# Side-chain substitutions in a minibinder against NusB

The binder covers a mostly helical surface of the transcription antitermination protein NusB from Verrucomicrobiota, where hydrophobic and polar side chains lie between stretches of loop. It is an 85-residue minibinder that faces the target with its second and third helices.

Target sequence: MGKRREGREAAVQYLFSCDMHSEAQESQLETFWTLHTAKAGTRQYAETLIKGVLQHQTAIDEHIRGCLVNFSFERLSTVDRNVLRMAVHELLHCPEVPAPVVLNEAIEVAKALSAGESGSFVNGVLDRLAKKLRPNEPRHSRPAPAPNQDSEPGEAHQIQNRE

Starting binder: NEPRNFEETLRSVEAEAAGIGDLSDPHAEEAFAQLGLKALAAWTKYNRRMERNPGSPLGRRLEIFLDYLEQKREELEEFRRAVSQ

This is the structural model for those sequences.
């Protein structure tokens, strides 16, 4: 697992815990890292995402509300809500990350953290968000034809087991 | 073994959450948040190794536990409103 994927997973896990509090705060980050072993690069990447989401959360949530169809923001699962928050932050504030990468990473993080029906719903909202926030970029880079790979993936962010 | 580790973790966090009965305890909110985080982190590790199976019985049990924690968060908010009048 690469440090960016691990960092995104950690960021959503932290943001999930923030939603369990009345007041989300960056001050809990040190406590979080005492419970989650992560290398310095993974930690730094996660904290950049966390701080960006928390700093812009109201605007980020407004973008999400604008892209929901027949579904209220308050009915999102806590995992899905925070995956979407992270993705919107990346679309708005991380121009070095291509939109297809943001979308693919968000979908994979949702799959990793969610036990329920996250994938297709989150994918639809993400497509709308990318269309709105990055209209001049492709929304997918079309994946490898990849059959299923039950085996250990190794390096998730590099060339998949095959293309 | 790893799958038993997740089930054991889930059982443990469920038991700990059920033991938090005093909503006036200033640490209750943090305790619930940490239990949710522990469950989610354990699920992420387990799910990655088991080829992501969103319909699995352990996945559904996790969903029920996370819903229970959200209900507790709402109860805590109501308790605080009542105290602050």
């Amino acid at each position: 697992m690469g440090k960016r994927r691990e960092g995104r997973e950690a960021a959503v896990q932290y943001l999930f815990s923030c939603d369990m509090h009345s007041e989300a705060q960056e001050s809990q980050l040190e406590t979080f890292w005492t419970l989650h072993t992560a290398k310095a690069g993974t930690r730094q990447y996660a904290e950049t995402l966390i701080k960006g989401v928390l700093q812009h959360q109201t605007a980020i949530d407004e973008h999400i509300r604008g892209c929901l169809v027949n579904f209220s923001f308050e009915r999102l699962s806590t995992v899905d809500r925070n995956v979407l928050r992270m993705a919107v932050h990346e679309l708005l504030h991380c121009p070095e990350v291509p939109a297809p990468v943001v979308l693919n990473e968000a979908i994979e993080v949702a799959k990793a953290l969610s036990a329920g029906e996250s994938g297709s719903f989150v994918n639809g909202v993400l497509d709308r968000l990318a269309k709105k926030l990055r209209p001049n970029e492709p929304r997918h880079s079309r994946p490898a034809p990849a059959p299923n790979q039950d085996s250990e993936p190794g390096e998730a962010h590099q060339i998949q087991n095959r293309e | 073994n790893e799958p038993r580790n997740f089930e054991e973790t889930l059982r443990s966090v469920e038991a700990e959450a059920a033991g938090i009965g005093d909503l006036s305890d200033p640490h209750a909110e943090e305790a619930f948040a940490q239990l949710g985080l522990k469950a989610l982190a354990a699920w992420t590790k387990y799910n990655r190794r088991m080829e992501r199976n969103p319909g699995s019985p352990l996945g559904r049990r996790l969903e029920i536990f996370l819903d229970y924690l959200e209900q507790k968060r709402e109860e805590l908010e109501e308790f605080r409103r009542a105290v602050s009048q």

All structures and binding effects described here come from computation, not from measurement. Each variant is built on and compared with the current lead, initially the starting binder.

## G36A, W43F and E51R

On helix 2, Gly36 grazes target Phe16, while Trp43 lies against target Leu113, Ser114 and Ala115 and hydrogen-bonds to the Ser114 backbone. Loop residue Glu51 has no lasting contact. With these substitutions, the predicted association seems to hold, and the lead is unchanged.

Phe43 keeps the packing without the hydrogen bond, Ala36 meets target Phe16 and Met20, and Arg51 stays free. The binder shifts, gaining contacts through its Glu70 and losing others, so gains may offset losses.

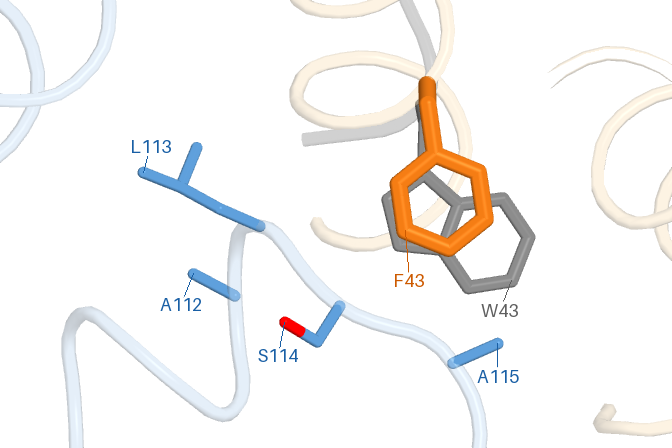
W43F, with the old side chain in gray, the new one in orange and target Ala112 to Ala115 in blue. These views use one predicted model apiece and draw its polar contacts as dashes; the text goes by what most predictions agree on, which may be fewer bonds.

## W43R, R48H and E70T

Along helix 2 from Trp43, Arg48 forms a salt bridge with target Glu9. On helix 3, Glu70 brushes target Met20 and Thr78. If we introduce these substitutions, we see much looser predicted binding. No reliable pose emerges, plausibly because both the aromatic packing and the salt bridge are disrupted.

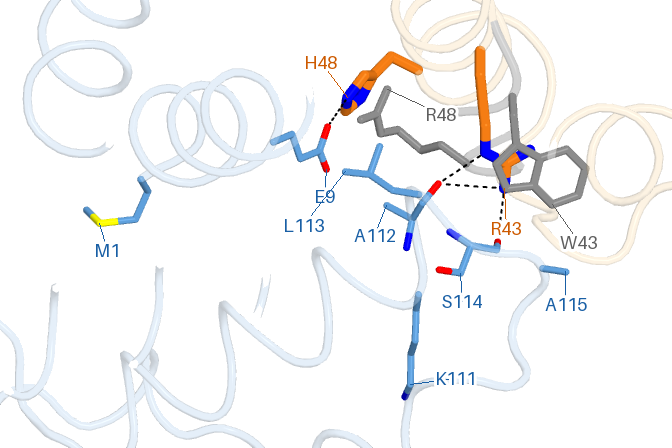
W43R and R48H with target Met1, Glu9 and Lys111 to Ala115.

## E29Y, L37Y and W43L

Besides Trp43, this variant changes two helix 2 residues: Glu29, hydrogen-bonded to target Ser22, and Leu37, nestled against target Gln13, Phe32 and His36. It probably binds far worse, according to the model, and its placement is uncertain. Tyrosine may be too bulky at 37, and leucine too small at 43.

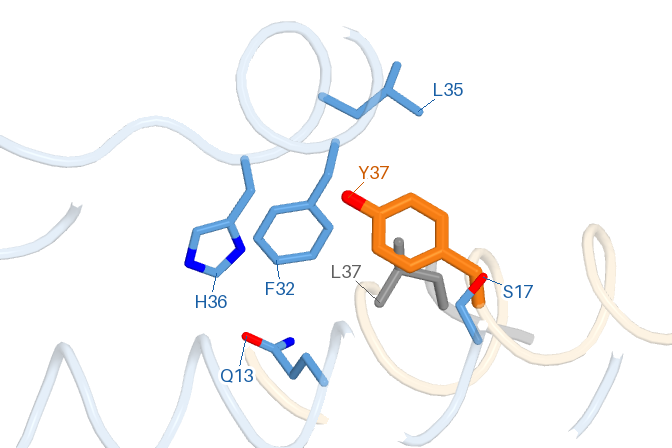
L37Y among target Gln13, Ser17, Phe32, Leu35 and His36.

## L37Y, E51L and E63Q

Leu37 now changes alongside the uninvolved Glu51 and helix 3's Glu63, which contacts target Ala115 and the Gly116 backbone. For predicted binding, the combination is harmful. No dependable pose is found even with Trp43 intact, which casts suspicion on Tyr37 without isolating it.

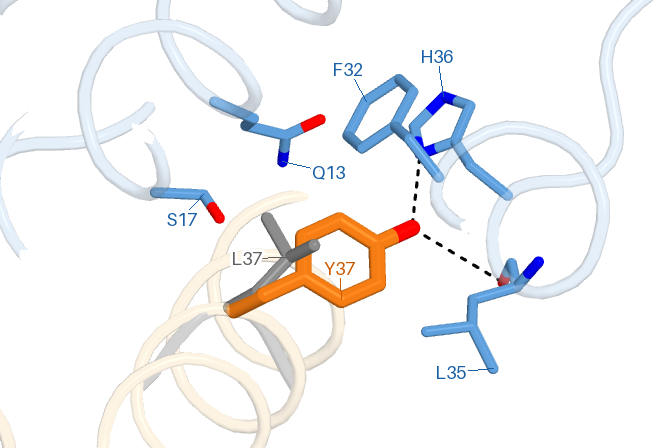
L37Y beside target Gln13, Phe32 and His36.

## L37A, W43K and R52Q

Leu37 and Trp43 supply packing, while loop residue Arg52 rests against the like-charged target Lys111. The computed outcome is a strongly destabilized complex with no well-defined arrangement. Any relief of charge repulsion is probably outweighed by losing two large hydrophobic side chains.

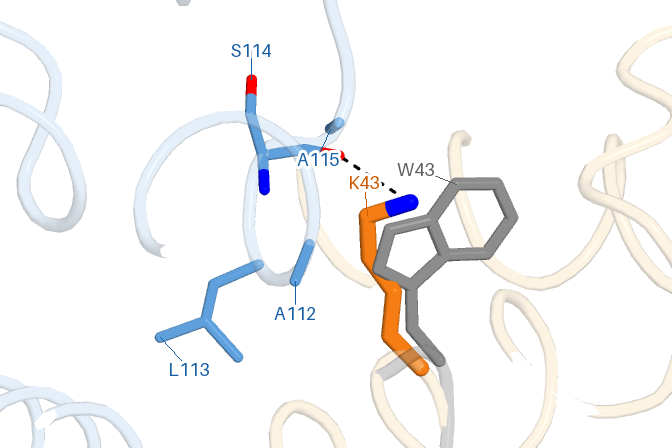
W43K beside target Ala112 to Ala115.

## N47D, R52K and P54R

Asn47 on helix 2 hydrogen-bonds to the backbone of target Lys111 and Ala112. In the binder's loop, Arg52 touches target Lys111 and Pro54 skims target Ala115 and Gly116. With these substitutions, the modelled association seems to deteriorate sharply.

The pose is unresolved. Aspartate cannot donate hydrogen bonds to backbone carbonyls as asparagine can, and removing proline may also loosen the loop.

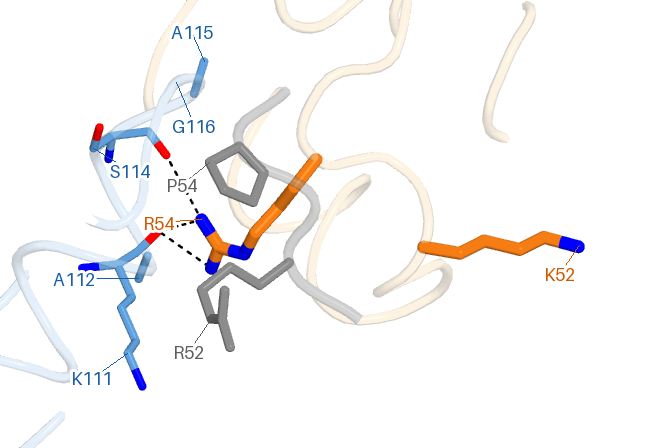
P54R and R52K near target Lys111, Ala115 and Gly116.

## L37R and R80H

Leu37 sits against target Phe32 and its neighbours, and Arg80 on helix 3 hydrogen-bonds to target Ser22. If we introduce this pair, we can expect much looser binding. The model cannot place the binder reliably. Burying a charge at 37 is a likely cost, though His80 may contribute.

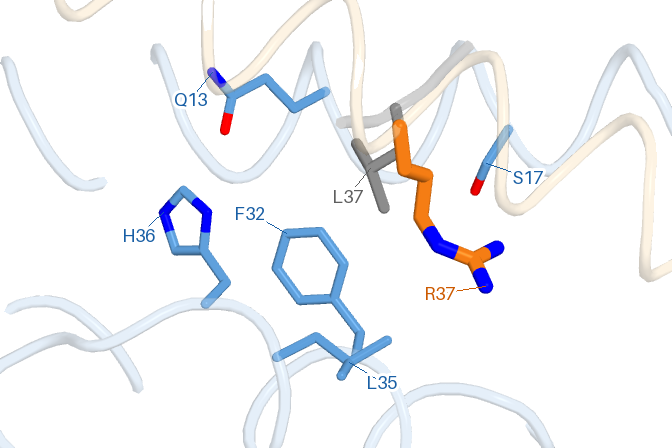
L37R facing target Gln13, Phe32 and His36.

## A41I and L69V

Ala41 on helix 2 touches target His36, and Leu69 on helix 3 only just reaches target Met20. This variant is predicted to bind better and becomes the current lead.

Ile41 contacts target Leu35 as well as His36, and Val69 settles against target Met20. Closer hydrophobic packing at either site could explain the gain.

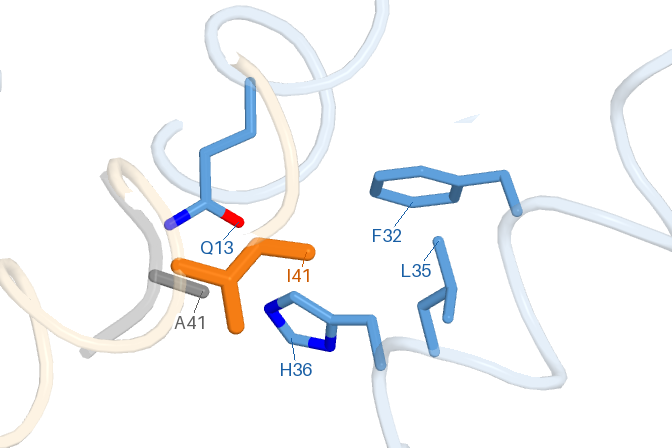
A41I with target Gln13, Phe32, Leu35 and His36.

## E30A, N53R and I64R

In the current lead, Glu30 on helix 2 lightly touches target His21 and Gln28. Asn53 in the loop and Ile64 on helix 3 have no stable partners on the target. For predicted binding, these substitutions are beneficial, and all three are carried forward.

Ala30 rests on target His21, and binder Pro54 gains contact with target Gly116. A compact methyl group may suit the histidine ring better than glutamate does. Neither arginine engages the target, so their role is unclear.

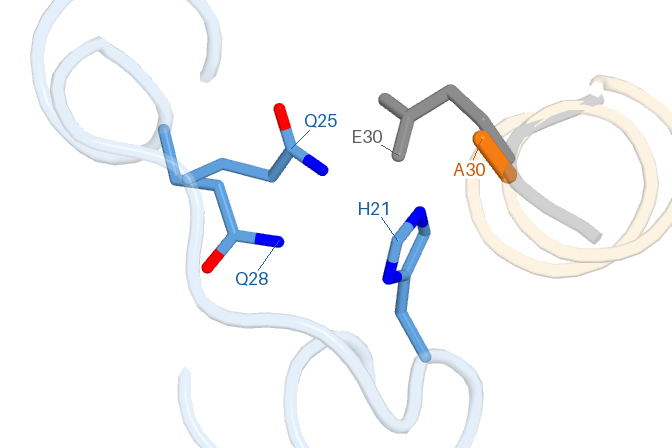
E30A near target His21, Gln25 and Gln28.

## A30G and A33G

Both alanines lie against target His21, and Ala33 also meets target Met20. The modelled outcome is a less stable complex. The glycines hardly reach the target, and binder Lys38 loses contact with target Leu35. The missing methyl groups probably cost both packing and helix stability.

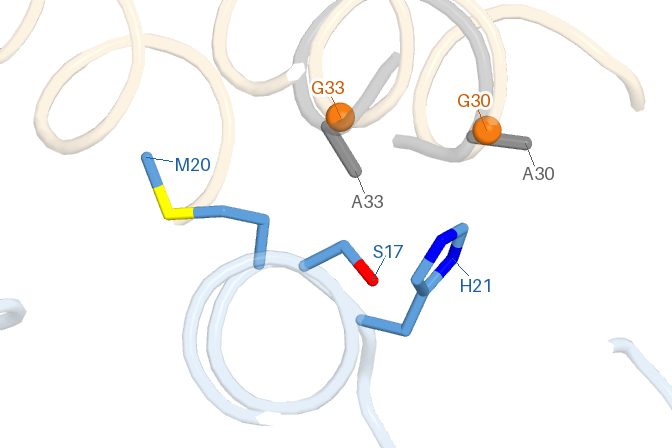
A33G and A30G opposite target Ser17, Met20 and His21.

## W43E and G55V

Trp43 covers target Leu113 to Ala115, while loop residue Gly55 shares a backbone hydrogen bond with target Ala115. With this pair, the predicted association seems to deteriorate greatly.

Glu43 makes only glancing contact, Val55 has no steady partner, and binder Glu29 and Asn47 each lose a hydrogen bond. Glutamate is probably a poor replacement for a broad ring, and valine may distort the loop.

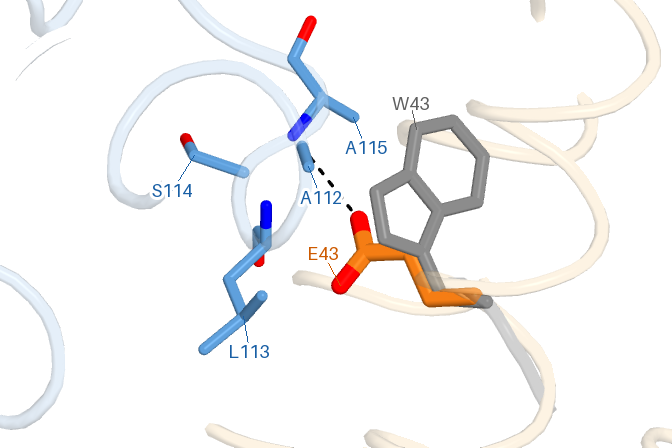
W43E alongside target Ala112 to Ala115.

## A30L, A33Q and L37Y

The two alanines adjoin target His21, and Leu37 contacts target Gln13, Ser17, Phe32 and Leu35. If we enlarge all three, we see far looser computed binding. There is no trustworthy pose to inspect, but crowding along helix 2 is plausible.

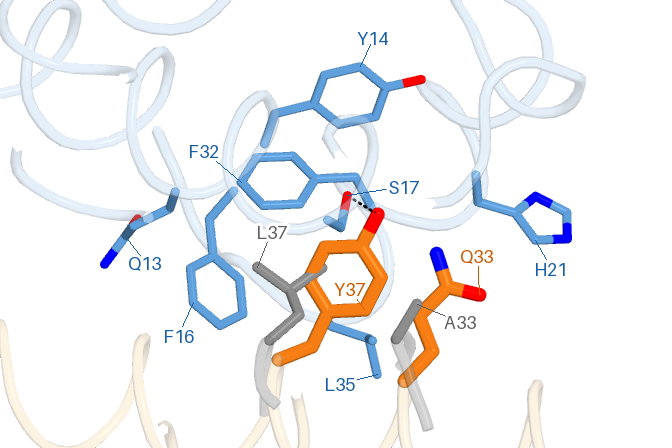
L37Y and A33Q with target Gln13, Phe16, His21 and Phe32.

## E29N, I41V and W43L

Glu29 bonds to target Ser22, Ile41 meets target Phe32, Leu35 and His36, and Trp43 spans target Leu113 to Ala115. This variant probably binds worse, by the model's estimate.

All three smaller side chains make only faint contact. Hydrogen bonds rearrange elsewhere, and binder Arg73 approaches the like-charged target Arg81. Lost packing is a likely cause.

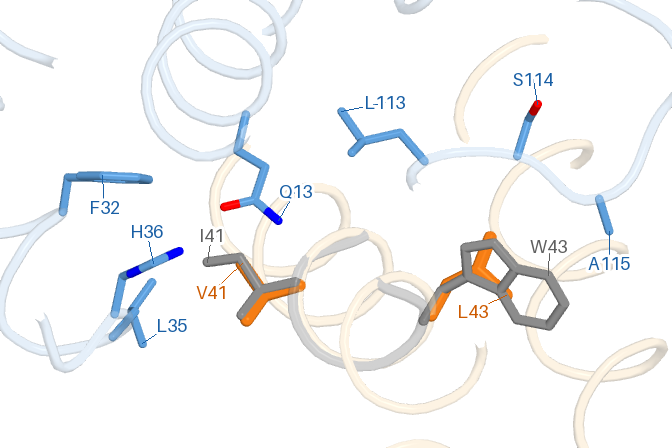
W43L and I41V with target Leu35, His36 and Leu113 to Ala115.

## E51G, L62F and V83A

Leu62 on helix 3 grazes target Ala115, while Glu51 and Val83, near the binder's end, make no persistent contact. For predicted binding, the set is beneficial, and it becomes the current lead.

Phe62 only brushes target Leu113 and Ala115, the other two remain unengaged, and binder Pro54 loses its packing against target Gly116. These contacts do not explain the gain.

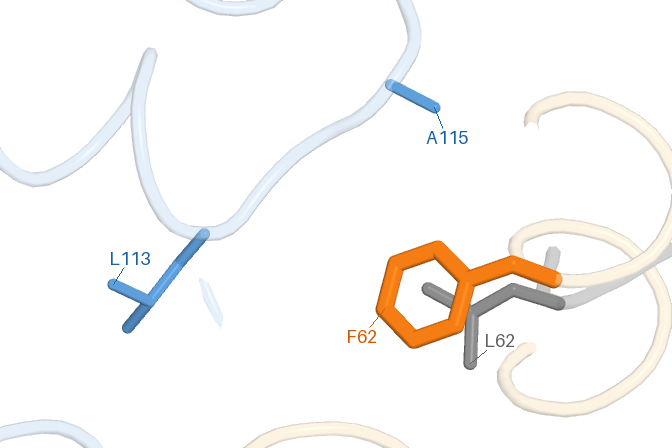
L62F near target Leu113 and Ala115.

## K45R, G59A and R73A

Lys45 on helix 2 has no regular partner. On helix 3, Gly59 skims target Ala115 and Arg73 leans on target Met20. The predicted outcome is an essentially unchanged stability for the complex, so the lead stays.

Ala59 gains packing against target Ala115 and Arg45 grazes target Leu35, but Ala73 nearly loses target Met20 and binder Glu63 loses a hydrogen bond. These changes may cancel.

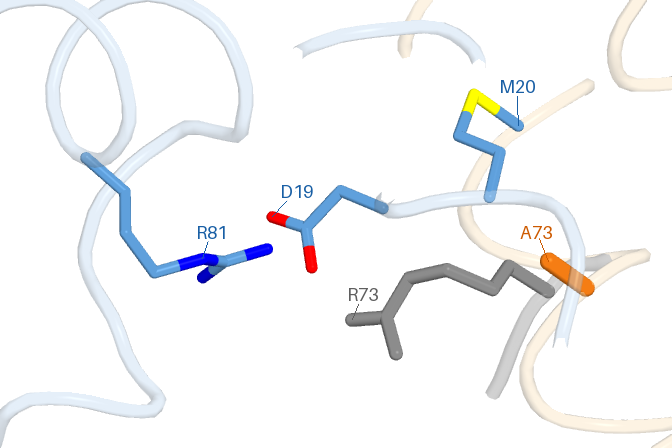
R73A near target Asp19, Met20 and Arg81.

## N5E and E29G

Asn5 on helix 1 lies outside the interface, whereas Glu29 touches target His21 and hydrogen-bonds to target Ser22. With these substitutions, the computed association seems to hold, and the lead is retained.

Glu5 makes no steady contact, and Gly29 merely brushes target His21. The lost hydrogen bonds may be worth little because water competes for them at the rim.

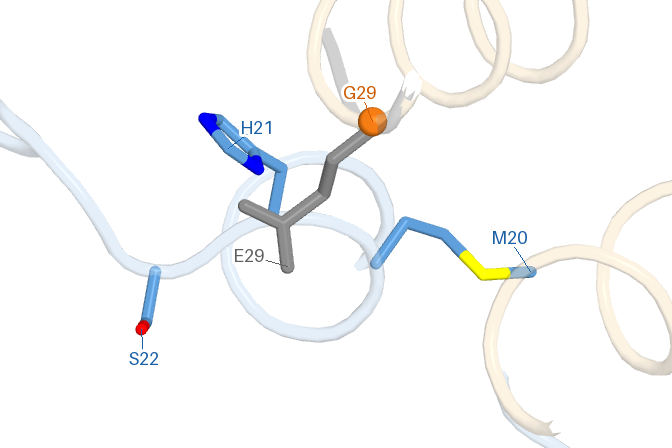
E29G beside target Met20, His21 and Ser22.

## The final design and what the predictions favor

The best design carries E30A, A41I, E51G, N53R, L62F, I64R, L69V and V83A, and is predicted to bind far better than the starting binder.

Final binder: NEPRNFEETLRSVEAEAAGIGDLSDPHAEAAFAQLGLKALIAWTKYNRRMGRRPGSPLGRRFERFLDYVEQKREELEEFRRAASQ

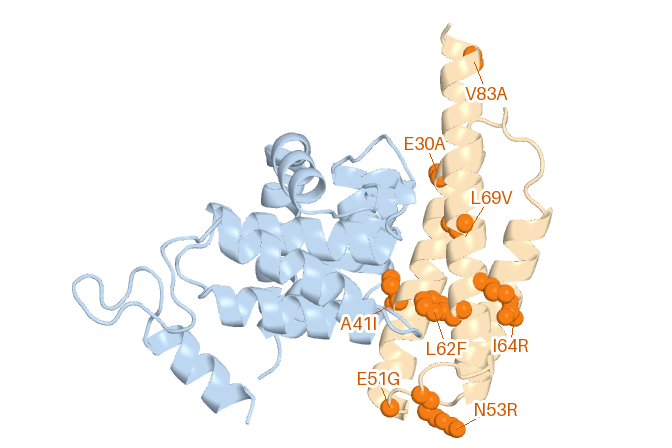
The final complex, with the target in pale blue, the binder in pale orange and the side chains that differ from the start as orange spheres.

The predictions favor a hydrophobic face on binder helix 2: Leu37 against target Phe32, Leu40 against target Phe16 and Val79, Ile41 against target His36, and an aromatic ring at 43 over target Leu113 to Ala115. Alanines at 30 and 33 and valine at 69 suit the patch around target Met20 and His21.

Polar contacts surround this core. Binder Thr44 pairs with target Gln13, Asn47 with the target backbone at Lys111 and Ala112, and Arg48 with target Glu9. Binder Glu29 and Arg73 appear more dispensable.

The predictions disfavor tyrosine, arginine or alanine at 37, non-aromatic residues at 43, aspartate at 47, and either glycine or larger side chains at 30 and 33. These preferences are inferred from grouped substitutions, and the roles of binder Leu40 and Thr44 rest on modelled contacts alone.